Biochemist: A helix tryptophan lies beside a sheet of mixed greasy and acidic residues at this site on ribosomal silencing factor RsfS, from Acidobacteriota.

The target sequence is: MTQAQTLQAQGAATTHDPEGTDHSEDRVRAAAAAALDRKAQDLRVLELTEVSDFTDFFVICNGANARQVSSIAEAVERRLRADGARPLHLEGAGRGQWVLLDYGDVVVHVFDAERRELYRLERLWSDAPDRTAELAPD

The starting minibinder, of 91 residues, is: MYKEIYKETKEETEAFRKAFGLDDPADEDILESIYIQLAPIIRVKFRIKEVAEENDPDDKHLLEKLIERLEKKIDAFIEYLEEKLEEKRKQ

Structure prediction before any mutation:
């Protein structure tokens, strides 16, 4: 089994093996639970890509205001750091309108409610399998 | 790869800014929405490239499915963009 794409793979040890999806699902469960613990609203989990040994997941949710958006994002980051994961890309931290945390196989979007409706991200991906009931049970 | 996804997304968003004259502060929500929608589309493009470079014959069906998905998302993005540009023209 090849480590991710050799020269362009992030140093996050993305792997292509039959068990890689299980690790990603566990990371989704952890991120979603942390977000819900901070009262994230309308949380959704979508499968973005499907390849033989891994899947990219989107976790999309909103907070009621900028402070809650930041609180949710911080809780997710802290929770995944406890498992040894750090974001490979981060956008919007500290502004409270939209925060993106990209862990490679899991991308977390936290919006305020106005921007979630305006940007329509999950509507664009409405044909993506929705795994919310399985991976983010309340 | 992930740095390249966001670099390319930023470059493409700037190209849209220039092409459609989105230079007003009020246009920043449109540009942010372009960025947010393009990033996952560009991610799918990089996944297709990664799968194709591994050249695993068992992935041929999956590769075809990903390419079809990319085409559909580009079409949906174009419709979204046309809607937002039409809204701007009416302002």
């Amino acid at each position: 089994m090849t480590q991710a794409q050799t020269l362009q793979a992030q140093g996050a040890a993305t792997t292509h093996d039959p068990e890689g999806t299980d690790h990603s699902e566990d990371r989704v469960r952890a991120a979603a639970a942390a977000a819900l613990d901070r009262k994230a609203q309308d949380l959704r989990v979508l499968e973005l890509t499907e390849v033989s040994d891994f899947t990219d997941f989107f976790v999309i949710c909103n907070g009621a205001n900028a402070r809650q958006v930041s609180s949710i994002a911080e809780a997710v980051e802290r929770r995944l750091r406890a498992d040894g994961a750090r974001p490979l890309h981060l956008e919007g931290a500290g502004r409270g309108q939209w925060v993106l945390l990209d862990y490679g196989d899991v991308v977390v979007h936290v919006f305020d409610a106005e921007r979630r409706e305006l940007y329509r991200l999950e509507r664009l991906w409405s044909d993506a399998p929705d795994r919310t009931a399985e991976l983010a049970p309340d | 790869m992930y740095k390249e996804i966001y670099k390319e997304t930023k470059e493409e968003t700037e190209a849209f800014r220039k092409a459609f004259g989105l230079d007003d502060p009020a246009d920043e929500d449109i540009l942010e929405s372009i960025y947010i929608q393009l990033a996952p589309i560009i991610r799918v493009k990089f996944r297709i490239k990664e799968v194709a470079e591994e050249n695993d014959p068992d992935d041929k069906h999956l590769l075809e499915k990903l390419i079809e998905r990319l085409e559909k998302k580009i079409d949906a993005f174009i419709e979204y963009l046309e809607e937002k540009l039409e809204e701007k023209r009416k302002q």

How do they meet?

Structural biologist: Binder helix 2 lies across the target's Trp125, Tyr119 and Trp98, flanked by helices 1 and 3. All structures, and every gain, loss or tie in binding, are computed rather than measured. Each variant is compared with the template, the best design so far.

Biochemist: What do Y6L and Y35L do together?

Structural biologist: Predicted affinity is far lower. In the template, Tyr6 on helix 1 rests against the target's His89 and Leu100 and hydrogen bonds to Asp102. Binder Tyr35, on helix 2, meets the target's Trp98 and hydrogen bonds to Glu91. Leucine offers neither ring nor hydroxyl, which may be why no reliable complex emerges, though the two effects can't be separated.

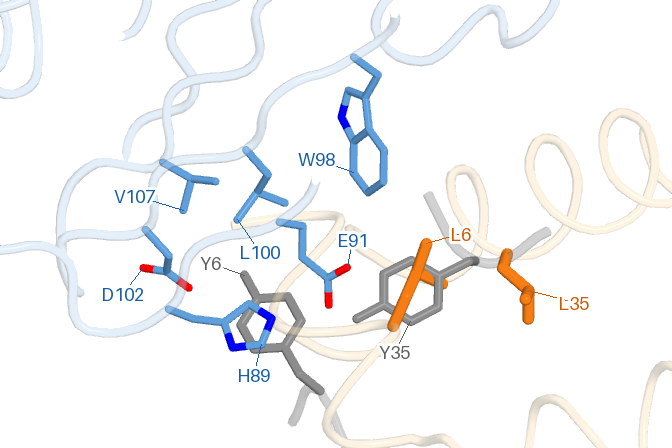
Y6L and Y35L on the template's pose, with old side chains gray, new ones orange and target residues, including His89, Glu91, Trp98 and Asp102, blue. Here and below, any dashes link polar atoms that lie close in one sampled model; a bond that most other predictions lack is treated as absent in the text.

Biochemist: And Y6N with E50Y?

Structural biologist: That variant is a poorer predicted binder. Asn6 hydrogen bonds to the target's His89 but gives up Leu100 and Asp102. On helix 2, Glu50 only grazes the target, whereas Tyr50 lies against its Val51 and Phe54 and bonds to Asp53. Target Glu91 also trades its hydrogen bond with binder Tyr35 for a salt bridge with Lys10. The gains apparently don't cover the losses.

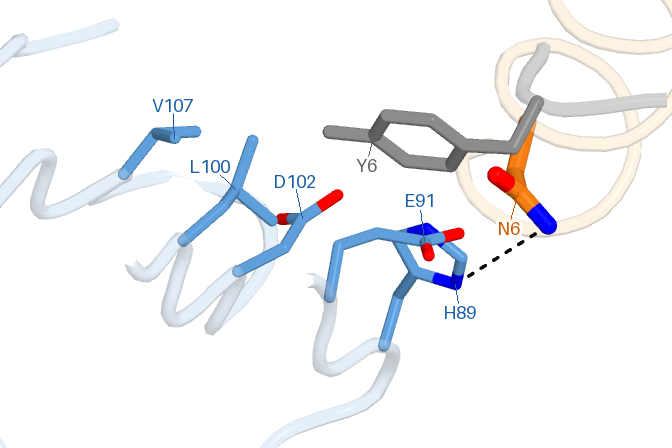
Y6N beside target His89, Glu91, Leu100 and Asp102.

Biochemist: How about Y6T with R43Y?

Structural biologist: The pair is predicted to impair binding severely, leaving no dependable docking. Arg43, on helix 2, forms a salt bridge with target Asp102 and a hydrogen bond to the Gly104 backbone. Replacing it along with Tyr6 takes both partners from that aspartate, a plausible cause.

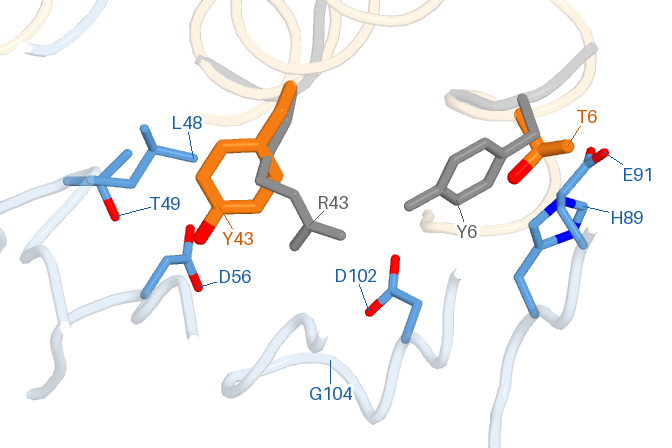
R43Y and Y6T on the template's pose, near target Asp56, His89, Asp102 and Gly104.

Biochemist: What happens with Y2P and I5L?

Structural biologist: Predicted affinity is higher, and this becomes the template. Pro2 keeps the tyrosine's contact with target Leu88 but not Gly104. Leu5 brushes target Asp102, where Ile5 has no lasting partner, and binder Gln37 picks up target Leu121. Proline often suits a helix's first turn and leucine favors helices, so either might steady helix 1.

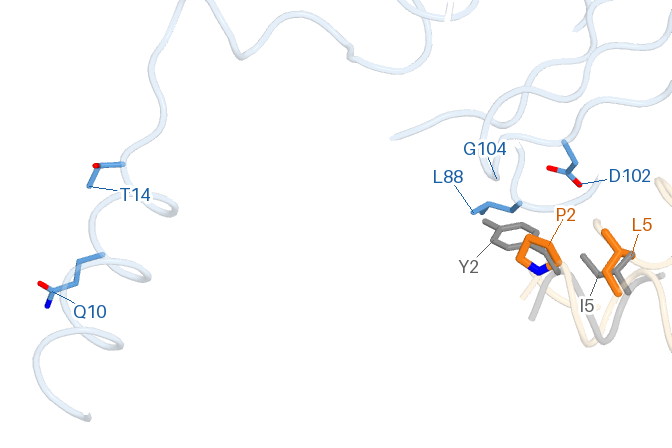
Y2P and I5L with target Leu88, Asp102 and Gly104.

Biochemist: What of R47N with K73W?

Structural biologist: The predicted effect is strongly negative. Arg47, on helix 2, pairs with target Asp56 and lies along Thr49, Val51 and Phe54. Binder Lys73, on helix 3, pairs with target Asp127, touches Trp125 and bonds to the Leu124 backbone. The variant can't be placed reliably, perhaps because two positive charges facing acids vanish at once.

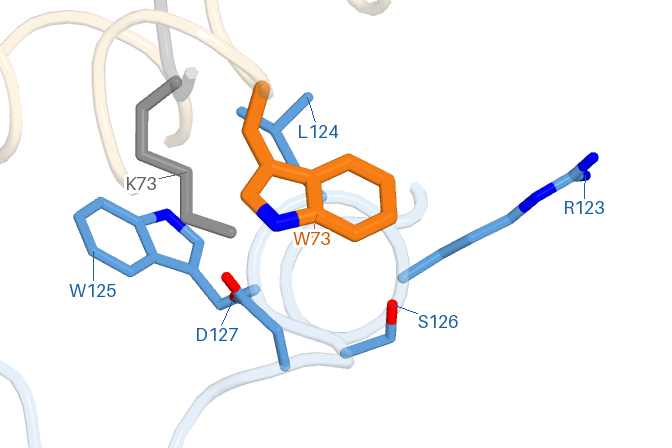
K73W on the template's pose, by target Leu124, Trp125 and Asp127.

Biochemist: And E28F alone?

Structural biologist: It is predicted to improve binding and is carried forward. Glu28, on helix 2, has no persistent target contact, and Phe28 only skims target Arg95. An aromatic ring can sit favorably against arginine, but so faint a contact hardly explains the gain.

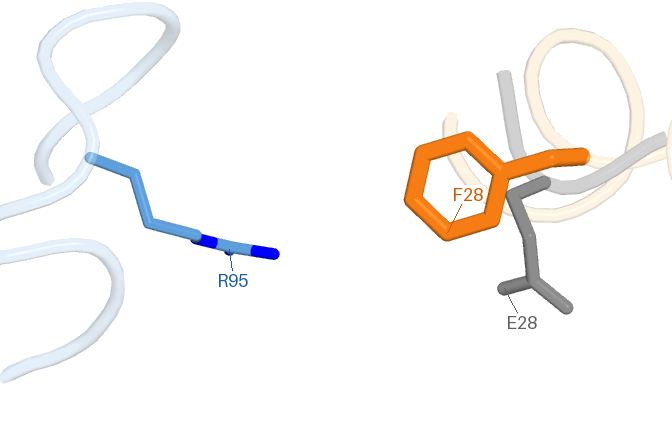
E28F near target Arg95.

Biochemist: How does Y80K fare?

Structural biologist: It is a far poorer predicted binder, with no convincing bound arrangement. In this template, Tyr80 on helix 3 leans on target Leu124. A flexible, charged lysine probably covers that hydrophobic side chain less well than a ring.

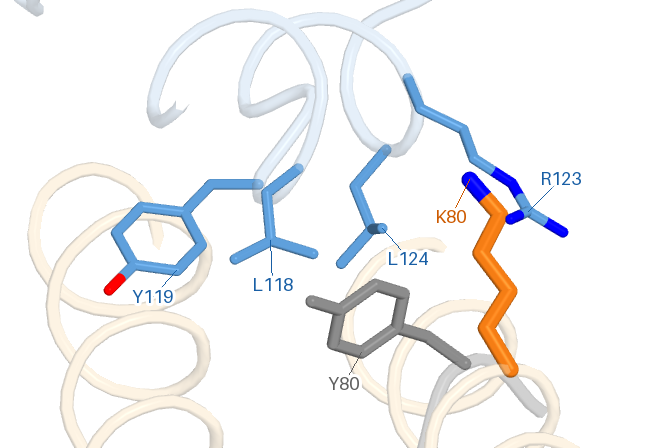
Y80K on the template's pose, facing target Leu118, Tyr119 and Leu124.

Biochemist: What does R47K do?

Structural biologist: Predicted affinity is much lower. Arg47 bridges to target Asp56, bonds to the Gly104 backbone and rests on Val51 and Phe54, while Lys47 scarcely reaches Phe54. Charge alone seems insufficient here, since lysine lacks the flat, branched end that lets arginine serve several partners.

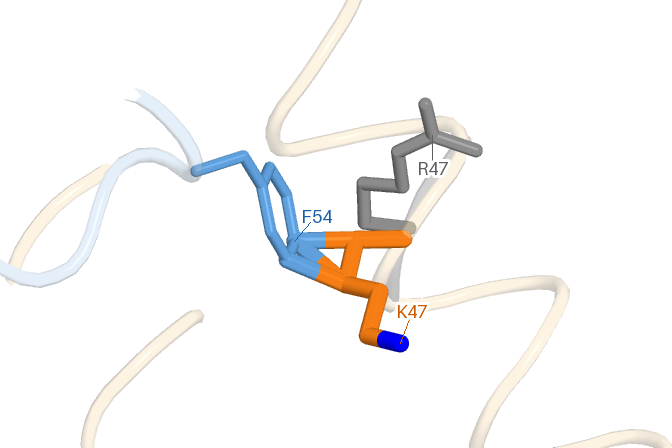
R47K beside target Phe54, with the old binder laid onto the new pose.

Biochemist: And Y80W?

Structural biologist: Its predicted effect is sharply negative. Tryptophan could in principle cover target Leu124 as Tyr80 does, yet no trustworthy complex results. Being aromatic is apparently not enough, and tyrosine's size or hydroxyl may matter.

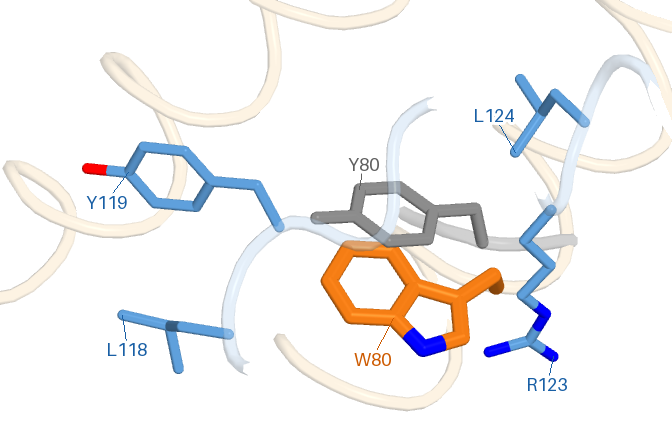
Y80W on the template's pose, near target Leu118, Tyr119 and Leu124.

Biochemist: What about E50R with R69L?

Structural biologist: Together they are predicted to impair binding greatly, and the binder's placement becomes uncertain. Glu50 has no stable partner here, but Arg69 on helix 3 lies against target Trp125 and hydrogen bonds to the Leu48 backbone. A leucine side chain can't make that bond, so R69L is the likelier cause, though this pair doesn't isolate it.

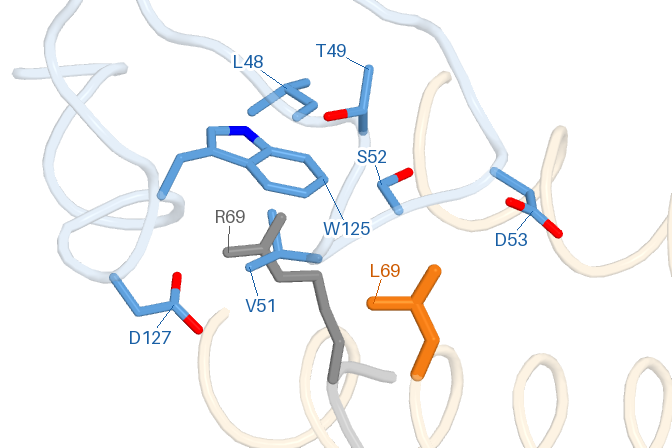
R69L among target Leu48, Thr49, Trp125 and Asp127.

Biochemist: How do K3E and P40S turn out?

Structural biologist: They give a better predicted binder, the new template. Position 3, on helix 1, makes no lasting target contact either way. Ser40 keeps the proline's packing against target Phe58 and Trp125 and adds a hydrogen bond to Trp125. Removing a proline from within helix 2 may also relieve strain. Elsewhere, binder Phe28 settles against target Arg95 and binder Asp29 bonds to target Tyr119, while binder Arg43 loses a salt bridge with target Asp56. The contacts point toward serine, but neither substitution is tested alone.

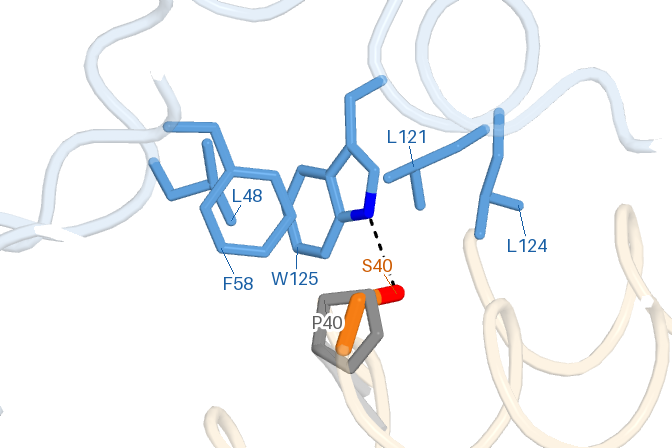
P40S with target Leu48, Phe58 and Trp125.

Biochemist: And R43I combined with R47K?

Structural biologist: Predicted affinity is lower. Ile43 touches target Val51 and Trp125, forfeiting arginine's links to Asp102 and Gly104. Lys47 keeps target Val51 but pairs with Asp53 instead of Asp56, and binder Arg69 slips off target Trp125. The replacement contacts may explain why the drop is smaller than for R47K alone, although the templates differ too.

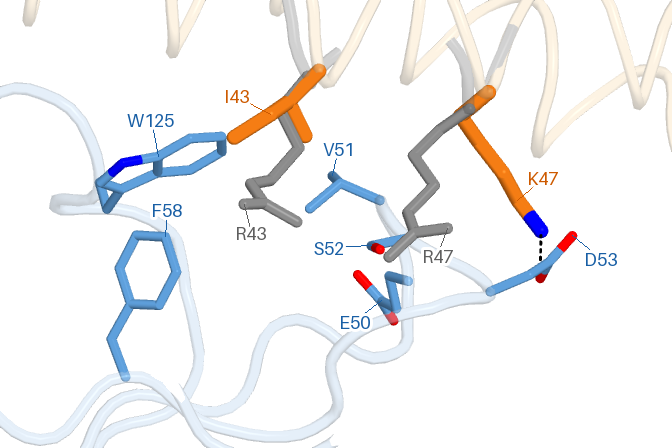
R47K and R43I near target Val51, Asp53 and Trp125, with the old binder laid onto the new pose.

Biochemist: What comes of Y35M with E50R?

Structural biologist: The variant is a much poorer predicted binder and finds no reliable position. Methionine can't reproduce the hydrogen bond from Tyr35 to target Glu91, or set a ring against Trp98. Binder Glu50 merely grazes target Phe54, so suspicion falls on losing the tyrosine.

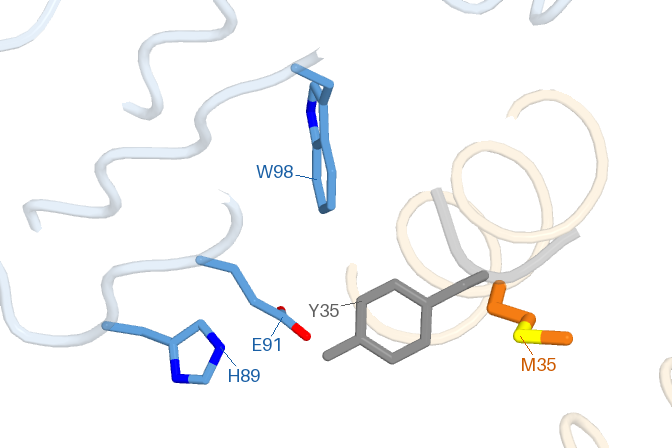
Y35M on the template's pose, by target His89, Glu91 and Trp98.

Biochemist: How about P2E and E54K?

Structural biologist: Predicted affinity is about the same, so the template stays. Glu2 retains the contact with target Leu88 but brings negative charge near Asp102. On helix 2, Lys54 turns a glancing contact with target Ser52 into a hydrogen bond. These effects may cancel, or both may be small.

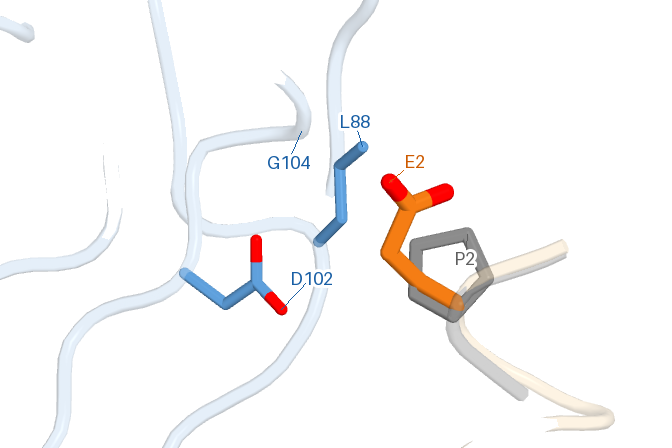
P2E beside target Leu88, Asp102 and Gly104.

Biochemist: And E50R by itself?

Structural biologist: The predicted effect is roughly neutral, and it isn't kept. Arg50 lies more fully against target Phe54 than glutamate does, without evident benefit. That implicates Y35M, and probably R69L on its older template, in the large losses when each is paired with E50R.

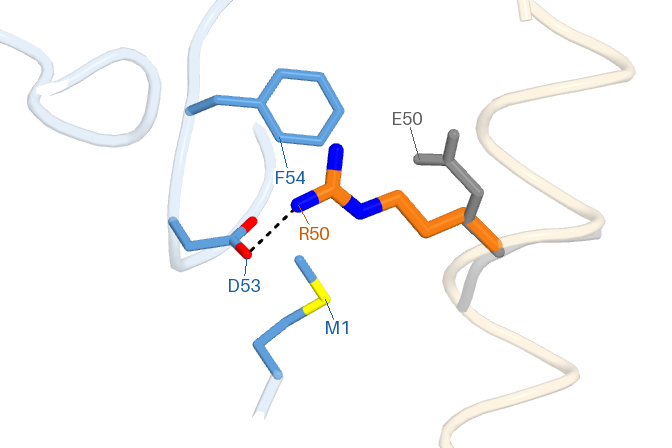
E50R with target Asp53 and Phe54.

Biochemist: What does Y80D do?

Structural biologist: It is predicted to impair binding heavily, with no credible complex. Tyr80 now hydrogen bonds to the backbone of target Leu118 and rests against Arg120. Aspartate might seem a match for that arginine, but it lacks the ring and is probably too short to reach the backbone.

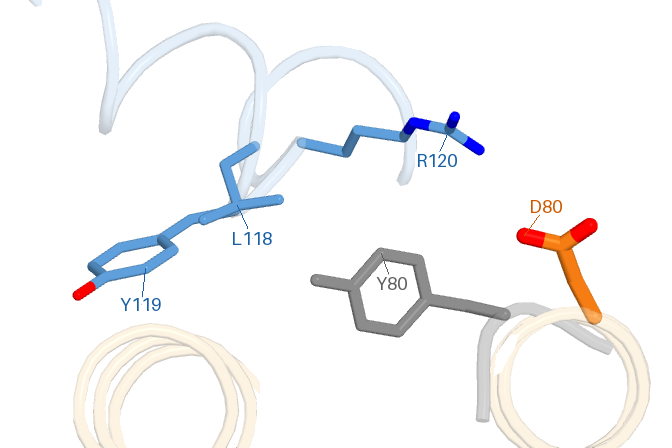
Y80D on the template's pose, facing target Leu118, Tyr119 and Arg120.

Biochemist: Which design comes out best overall?

Structural biologist: The one carrying Y2P, K3E, I5L, E28F and P40S. Its predicted affinity is far higher than the starting design's, and its interface is modelled with confidence.

Its sequence is: MPEELYKETKEETEAFRKAFGLDDPADFDILESIYIQLASIIRVKFRIKEVAEENDPDDKHLLEKLIERLEKKIDAFIEYLEEKLEEKRKQ

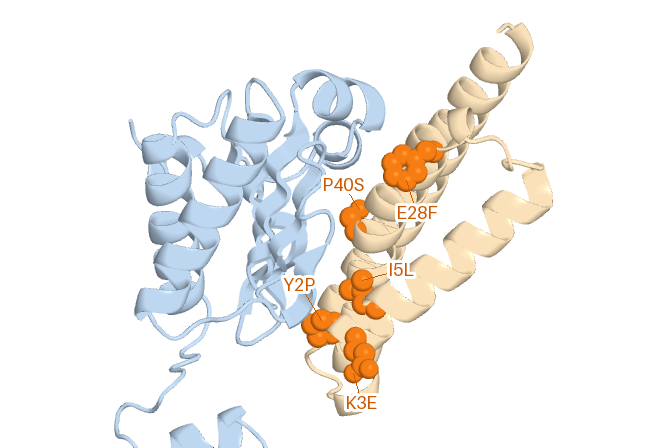
The whole final complex, with the target pale blue, the binder pale orange and side chains that differ from the start as orange spheres.

Biochemist: So what does this target want from a binder?

Structural biologist: The predictions favor tyrosines that both pack and hydrogen bond: binder Tyr6 at target His89 and Asp102, Tyr35 at target Trp98 and Glu91, and Tyr80 at target Arg120 and Leu118. They also favor long basic side chains, with binder Arg43 facing target Asp102, Arg47 facing Asp56, and Arg69 and Lys73 beside Trp125 and Asp127. The evidence is most direct for Arg47 and Tyr80, each changed alone.

On helix 2, the favored design keeps hydrophobic Ile36, never varied, against target Trp98 and Tyr119, and places phenylalanine at 28 by target Arg95 and a small hydrogen-bonding serine at 40 by target Trp125. Binder positions 2, 50 and 54 look more tolerant. The predictions argue against replacing the three interface tyrosines, removing the charges that face the target's acids, or assuming that lysine can stand in for Arg47 or tryptophan for Tyr80.